# Side-chain swaps in a minibinder against a BrnT family toxin

The target is a bacterial BrnT family toxin.

Target sequence: MYNKLRIVFDPEKDKQNQIKHQGVSLIEAVDFDWCEAVYIKDKRRDYGEHRVIAFGILNNRLFVVVFVDRENERRVISLRKANFREVKRYAQT

Starting binder: MSREEEKRIMYEALRELAPYLRSRGLSPRTMAVILDLFYFLVMGDENEEEEEVSFEEMLSFMFSFLEEFGLDPEEVFEAMFSFMDRVLRSQ

A model of the two together, with the target as the first chain:
Amino acid sequence: MYNKLRIVFDPEKDKQNQIKHQGVSLIEAVDFDWCEAVYIKDKRRDYGEHRVIAFGILNNRLFVVVFVDRENERRVISLRKANFREVKRYAQT
Amino acid sequence: MSREEEKRIMYEALRELAPYLRSRGLSPRTMAVILDLFYFLVMGDENEEEEEVSFEEMLSFMFSFLEEFGLDPEEVFEAMFSFMDRVLRSQ
């Protein structure tokens, strides 16, 4: 069993994400390719929990996910399509 | 043609381009990059934060990337436009 973490999210954050990111719902993170994603620590301003940024494939396209892990939960905070410069950087890694 | 119809045609064409690329032995990672680059070339970058990238920069990167992975850029572009034309004609 490769999926030990439960994907969770705040419904209010999901509404905000859809408004901000062309209708993309956080529920789509269930289908995100977590196994092959590239992970970067988000060290900006988090106290008590540390956020991670993942670049990975969803529906044959590159997406960017911000999330926080707690024991057996993965709390998704945002999900959006990568822009050109992110795709370019991803392609070079 | 409306913007939404353009997106629909583009999504349908990309769905046909994916198996074409897969038959060339490309990884899912490489396929995703190529599919995204085609989307940007035709539709533009819809994210507002870095929309100052020129068409020529995107095209140059696409050609270089395709060549890096052993693909003939003209052949791939011809295939993509053929898929788009077929989708357009099926309406």
């Amino acid at each position: 069993m490769y999926n030990k973490l439960r994907i969770v999210f705040d419904p209010e954050k999901d509404k905000q994400n859809q408004i901000k990111h062309q209708g993309v719902s956080l529920i789509e993170a269930v289908d995100f390719d977590w196994c092959e994603a590239v992970y970067i620590k988000d060290k900006r301003r988090d106290y008590g929990e540390h956020r991670v940024i993942a670049f990975g494939i969803l529906n044959n396209r590159l997406f960017v996910v911000v999330f926080v892990d707690r024991e057996n939960e993965r709390r998704v905070i945002s999900l959006r399509k990568a822009n050109f410069r992110e795709v370019k950087r991803y392609a070079q890694t | 043609m409306s913007r939404e119809e353009e997106k629909r045609i583009m999504y349908e064409a990309l769905r046909e381009l994916a198996p074409y690329l897969r038959s060339r032995g490309l990884s899912p990672r490489t396929m995703a990059v190529i599919l995204d680059l085609f989307y940007f070339l035709v539709m533009g970058d819809e994210n507002e934060e870095e929309e100052e990238v020129s068409f020529e920069e995107m095209l140059s990167f696409m050609f270089s990337f395709l060549e890096e992975f052993g693909l003939d850029p003209e052949e791939v572009f011809e295939a993509m436009f053929s898929f788009m034309d077929r989708v357009l004609r099926s309406q």

Every structure and binding effect described here is a computed prediction, not a measurement.

## 1. Leucine in place of Val33

Against the starting design, the variant with leucine in place of Val33 loses heavily on predicted affinity. From the binder's second helix, valine packs against Val87, Tyr90 and Ala91 on a target helix. Leucine keeps the latter two but loses Val87, and the binder's Ala32 and Asp36 also give up contacts, although its Leu37 now reaches Val87. The longer side chain probably disturbs how the helices sit together.

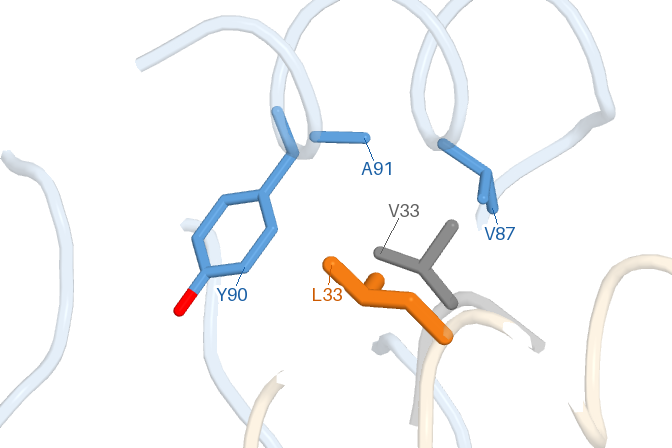
Leucine (orange) in place of Val33 (gray), with target residues Val87, Tyr90 and Ala91 (blue). Each close-up shows one of several predicted models, with close polar atoms joined by dashes; the text follows the consensus of the predictions, so the two can differ.

## 2. Phenylalanine in place of Leu37, arginine in place of Glu50

With phenylalanine in place of Leu37 and arginine in place of Glu50, the prediction is far worse than for the running best. The ring extends position 37's packing from the target's Phe84 to Val87 and Lys88. In the binder's loop, Glu50's salt bridge to target Arg85 disappears, and arginine finds no lasting partner. Charge repulsion or crowding by the ring could be responsible; the round does not separate them.

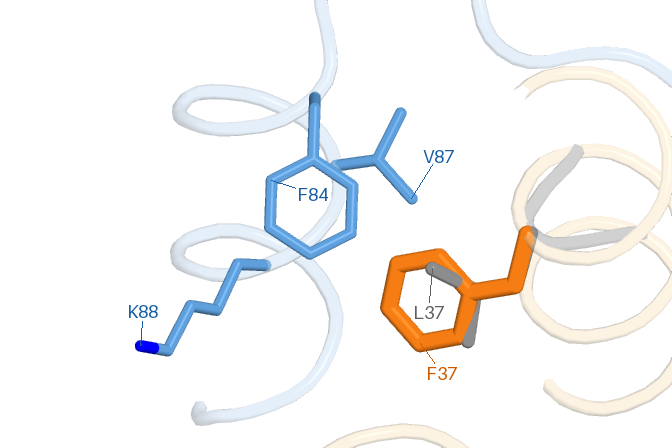
Phenylalanine in place of Leu37, with target Phe84, Val87 and Lys88.

## 3. Valine in place of Ala32

Put simply, valine in place of Ala32 is predicted to make the binder hold the target more tightly. Alanine, on the second helix, touches the target's strand residues Ile57 and Arg61. Valine retains these and adds Asn60 and Leu62, suggesting that it fills space alanine leaves empty. This variant becomes the running best.

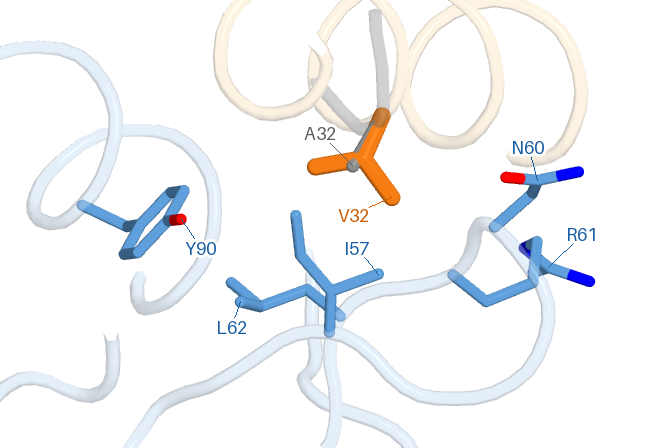
Valine in place of Ala32, with target Ile57, Asn60, Arg61, Leu62 and Tyr90.

## 4. Tryptophan in place of Val32

For tryptophan in place of Val32, computed binding is much lower. Valine nestles against target Ile57, Asn60, Arg61 and Leu62, whereas the tryptophan variant cannot be placed reliably on the target. A site that favors valine over alanine seems to lack room for a double ring. Val32 stays.

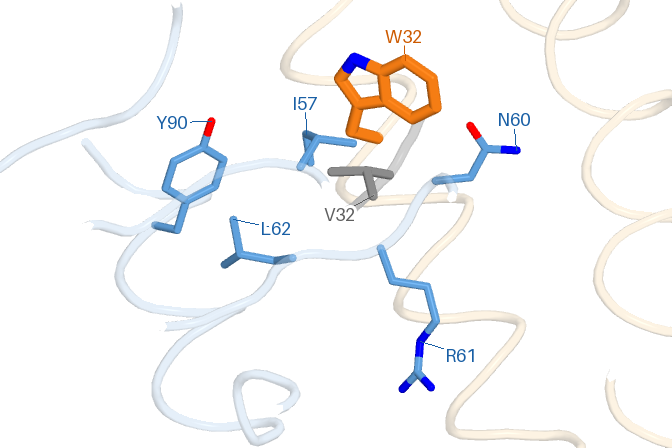
Tryptophan in place of Val32, with target Ile57, Asn60, Arg61, Leu62 and Tyr90.

## 5. Valine in place of Arg29, phenylalanine in place of Tyr39

Valine in place of Arg29 and phenylalanine in place of Tyr39 bring a large predicted loss of affinity. Both sit on the second helix. Arginine hydrogen-bonds to the target's Tyr90 backbone and to Thr93, while valine can only rest against Tyr90. Phenylalanine preserves tyrosine's packing on target Arg61. The missing hydrogen bonds are the likelier cause, though neither swap is tested alone.

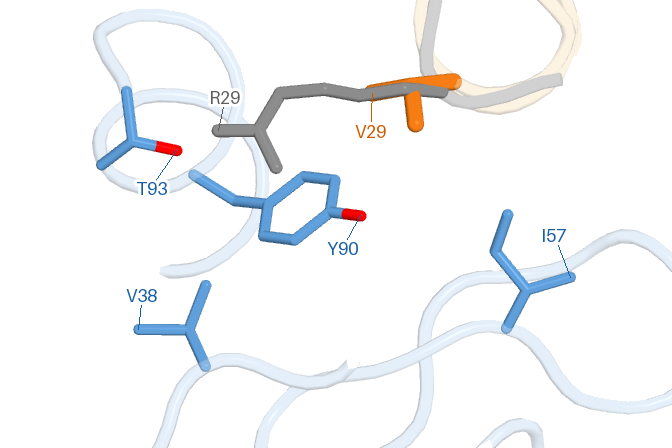
Valine in place of Arg29, with target Val38, Ile57, Tyr90 and Thr93.

## 6. Glutamine in place of Val33

Modelled binding with glutamine in place of Val33 worsens sharply. Valine's packing on target Val87, Tyr90 and Ala91 gives way to a complex too uncertain to interpret. A polar amide plausibly suits this nonpolar patch poorly and, like leucine, may be too long.

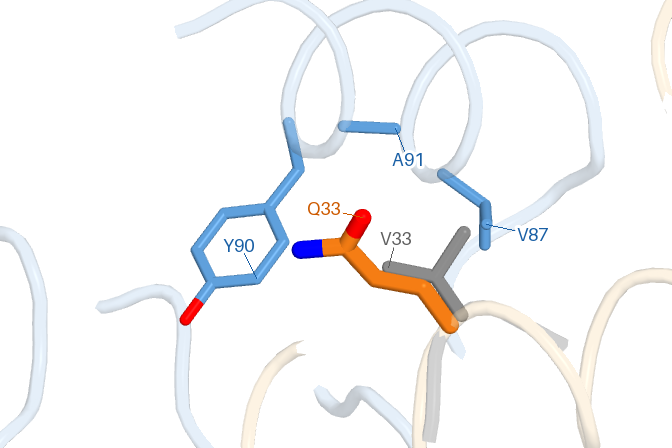
Glutamine in place of Val33, with target Val87, Tyr90 and Ala91.

## 7. Methionine in place of Phe40

Against the running best, methionine in place of Phe40 loses on predicted affinity. From the second helix, phenylalanine lies against target Asn83, Phe84 and Val87; methionine no longer reaches Val87. A flexible chain may fit this surface less well than a flat ring. Phe40 stays.

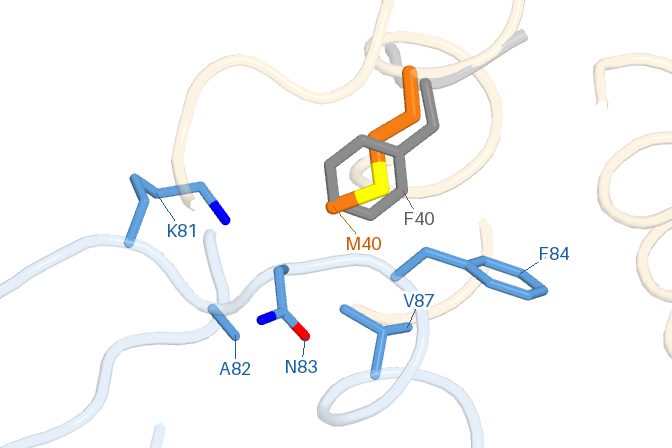
Methionine in place of Phe40, with target Lys81, Ala82, Asn83, Phe84 and Val87.

## 8. Lysine in place of Arg29, leucine in place of Met62

With lysine in place of Arg29 and leucine in place of Met62, the prediction is better than for the running best. Lysine, also long and positively charged, keeps arginine's hydrogen bonds to target Tyr90 and Thr93 and adds packing on Ala91. Binder position 62, on the third helix, has no persistent target contact before or after, and nearby Phe61 loses target Phe84 and Ala91. Neither swap can be credited alone, and both are carried forward.

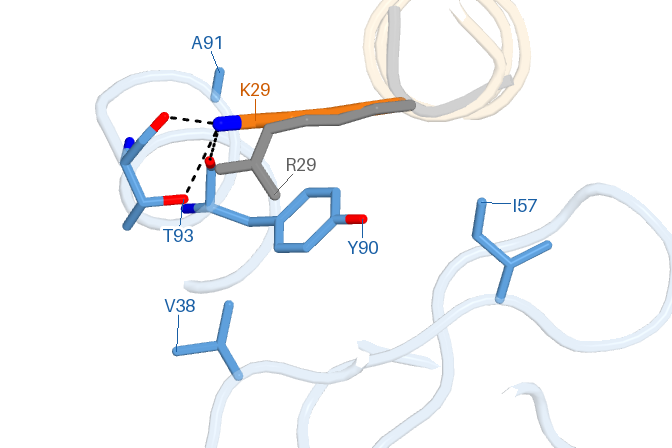
Lysine in place of Arg29, with target Val38, Ile57, Tyr90, Ala91 and Thr93.

## 9. Glutamate in place of Asn47

Glutamate in place of Asn47 is expected to make the binder grip more tightly. The loop asparagine hydrogen-bonds to the backbone of target Lys81. Glutamate instead hydrogen-bonds to His21 and packs against His21, Arg80 and Lys81. Its greater reach and negative charge probably suit this basic patch, and it joins the running best.

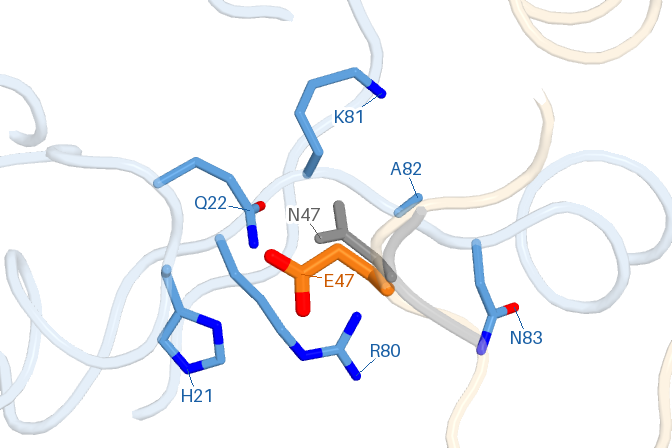
Glutamate in place of Asn47, with target His21, Gln22, Arg80, Lys81, Ala82 and Asn83.

## 10. Tryptophan in place of Phe40

For tryptophan in place of Phe40, predicted binding is far lower. Tryptophan keeps target Asn83 and Phe84 and gains a hydrogen bond to the Ala82 backbone, but loses Val87. The binder's Val33 also leaves Val87, and its Asp45 loses Asn83 and a hydrogen bond to the Phe84 backbone. The bulkier ring appears to displace its neighbors.

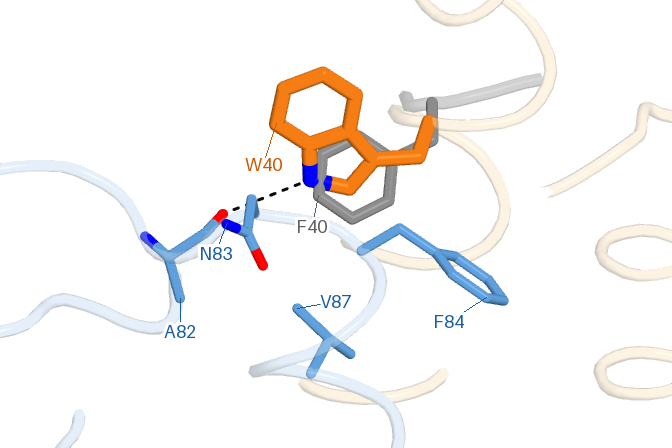
Tryptophan in place of Phe40, with target Ala82, Asn83, Phe84 and Val87.

## 11. Proline in place of Val53, alanine in place of Met58

Proline in place of Val53 and alanine in place of Met58 give essentially no change in predicted affinity. Both positions, in the loop and third helix respectively, still touch target Phe84, though proline drops valine's contact with Arg85. This side of Phe84 seems tolerant of smaller side chains. Neither swap is kept.

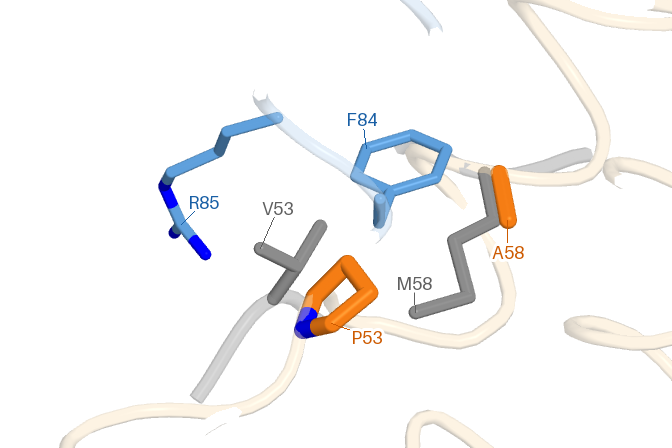
Proline in place of Val53 and alanine in place of Met58, with target Phe84 and Arg85.

## 12. Isoleucine in place of Val33, aspartate in place of Glu48

Computed binding with isoleucine in place of Val33 and aspartate in place of Glu48 roughly holds. Isoleucine reproduces valine's packing on target Val87, Tyr90 and Ala91. Unlike leucine and glutamine, it shares valine's branch next to the backbone, which may be the shape this site needs. In the loop, aspartate maintains the salt bridge to target Arg85 and also touches Asn83. The running best is unchanged.

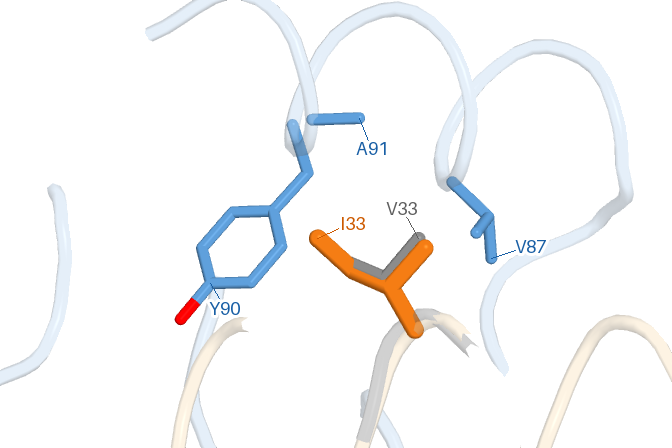
Isoleucine in place of Val33, with target Val87, Tyr90 and Ala91.

## 13. Tyrosine in place of Phe61

Against the running best, tyrosine in place of Phe61 about ties on predicted affinity. Either ring packs from the third helix onto target Phe84 and Lys88, and the added hydroxyl gains no hydrogen bond to the target. Phe61 stays.

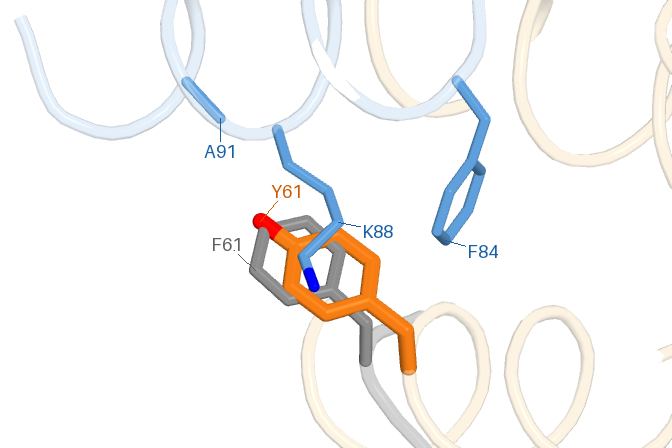
Tyrosine in place of Phe61, with target Phe84, Lys88 and Ala91.

## 14. Glutamine in place of Phe65

With glutamine in place of Phe65, the prediction is about equivalent to the running best. Phenylalanine, further along the third helix, packs on target Ala91, which glutamine only grazes. That contact apparently contributes little, and the swap is not adopted.

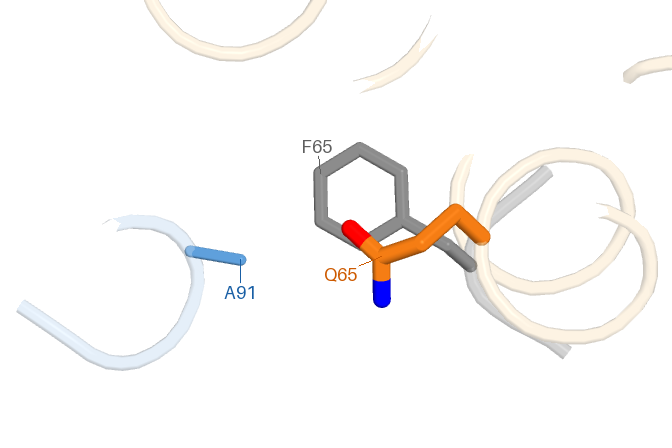
Glutamine in place of Phe65, with target Ala91.

## 15. Leucine in place of Glu47

Leucine in place of Glu47 is predicted to loosen the binder's hold. Glutamate engages target His21, Arg80 and Lys81, but leucine settles against nothing on the target. The binder's Asp45 also loses target Asn83 and Phe84, and Glu48 its salt bridge to Arg85. A polar residue here may help anchor the surrounding loop, and Glu47 stays.

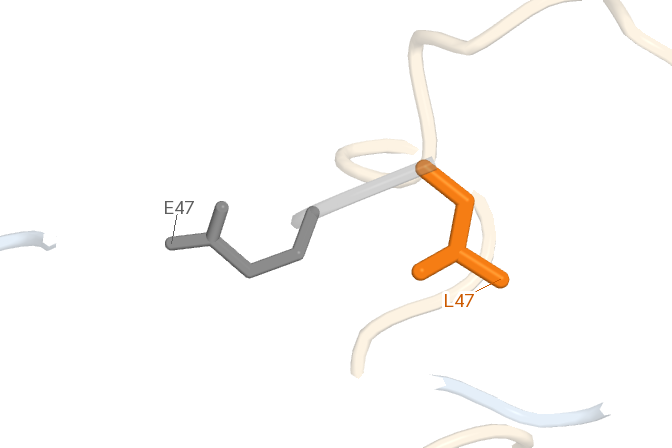
Leucine in place of Glu47, with the old binder overlaid on the new pose and no target residue near enough to draw.

## 16. Serine in place of Asp36, isoleucine in place of Phe40

For serine in place of Asp36 with isoleucine in place of Phe40, modelled binding is about steady. Serine, on the second helix, gives up aspartate's salt bridges to target Arg61 and Lys81 but keeps the hydrogen bond to the Leu62 backbone and the packing on Val87. Isoleucine retains only Phe84 of the ring's target partners. The contacts do not explain why these losses cost so little, especially given methionine's result at position 40. The pair is not carried forward.

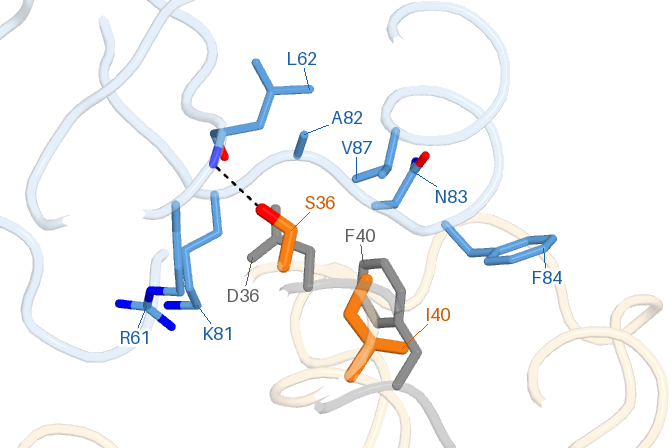
Serine in place of Asp36 and isoleucine in place of Phe40, with target Arg61, Leu62, Lys81, Ala82, Asn83, Phe84 and Val87.

## 17. Valine in place of Asp36

Valine in place of Asp36 brings a large predicted loss of affinity. The salt bridges and the backbone hydrogen bond all vanish, leaving valine just brushing target Arg61, Leu62 and Val87. The binder's Val32, Val33 and Glu48 lose contacts too. Since the serine variant fares well without the salt bridges, the hydrogen bond to Leu62 may matter more than the charge, although that variant carries a second swap.

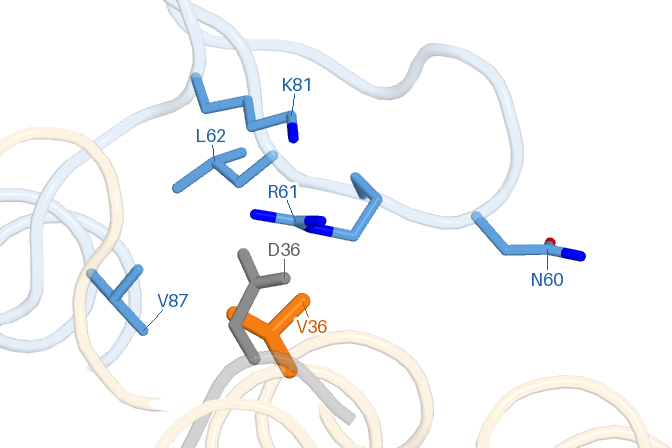
Valine in place of Asp36, with target Asn60, Arg61, Leu62, Lys81 and Val87.

## What the predictions favor

The best design is that of round 9, combining Lys29, Val32, Glu47 and Leu62. It is predicted to bind far better than the start, with a confidently modelled interface.

Final binder: MSREEEKRIMYEALRELAPYLRSRGLSPKTMVVILDLFYFLVMGDEEEEEEEVSFEEMLSFLFSFLEEFGLDPEEVFEAMFSFMDRVLRSQ

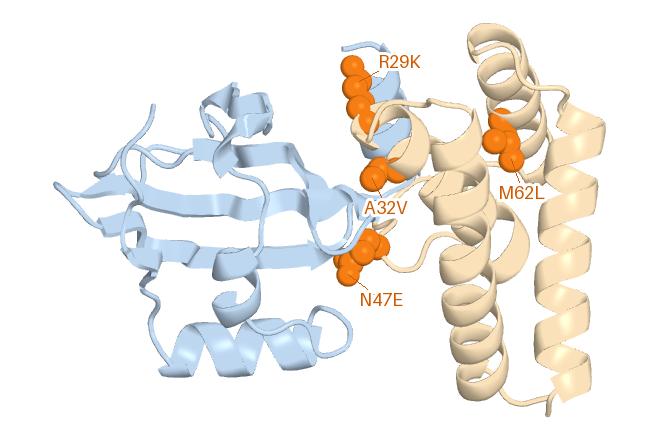
The final complex, with the target in pale blue, the binder in pale orange and side chains that differ from the start as orange spheres.

The binder's second helix carries the core of the interface. The predictions favor a long, basic hydrogen-bond donor at position 29 for target Tyr90 and Thr93, and valine at 32 against Ile57, Asn60 and Arg61. Position 33 suits valine or isoleucine against Val87, Tyr90 and Ala91. Position 36 appears to need a small polar group that bonds to the target's Leu62 backbone. Phenylalanine is the best-supported choice at 40, with isoleucine tolerated alongside Ser36.

In the binder's loop, the predictions favor acidic residues: glutamate at 47 for target His21, Arg80 and Lys81, and others facing Arg85. Positions 53, 58, 61 and 65 tolerate the swaps tried, without predicted gain.

They argue against tryptophan at 32 or 40, methionine at 40, leucine or glutamine at 33, and nonpolar replacements at 36 or 47. Valine at 29 and arginine at 50 are also suspect, though each is seen only with another swap.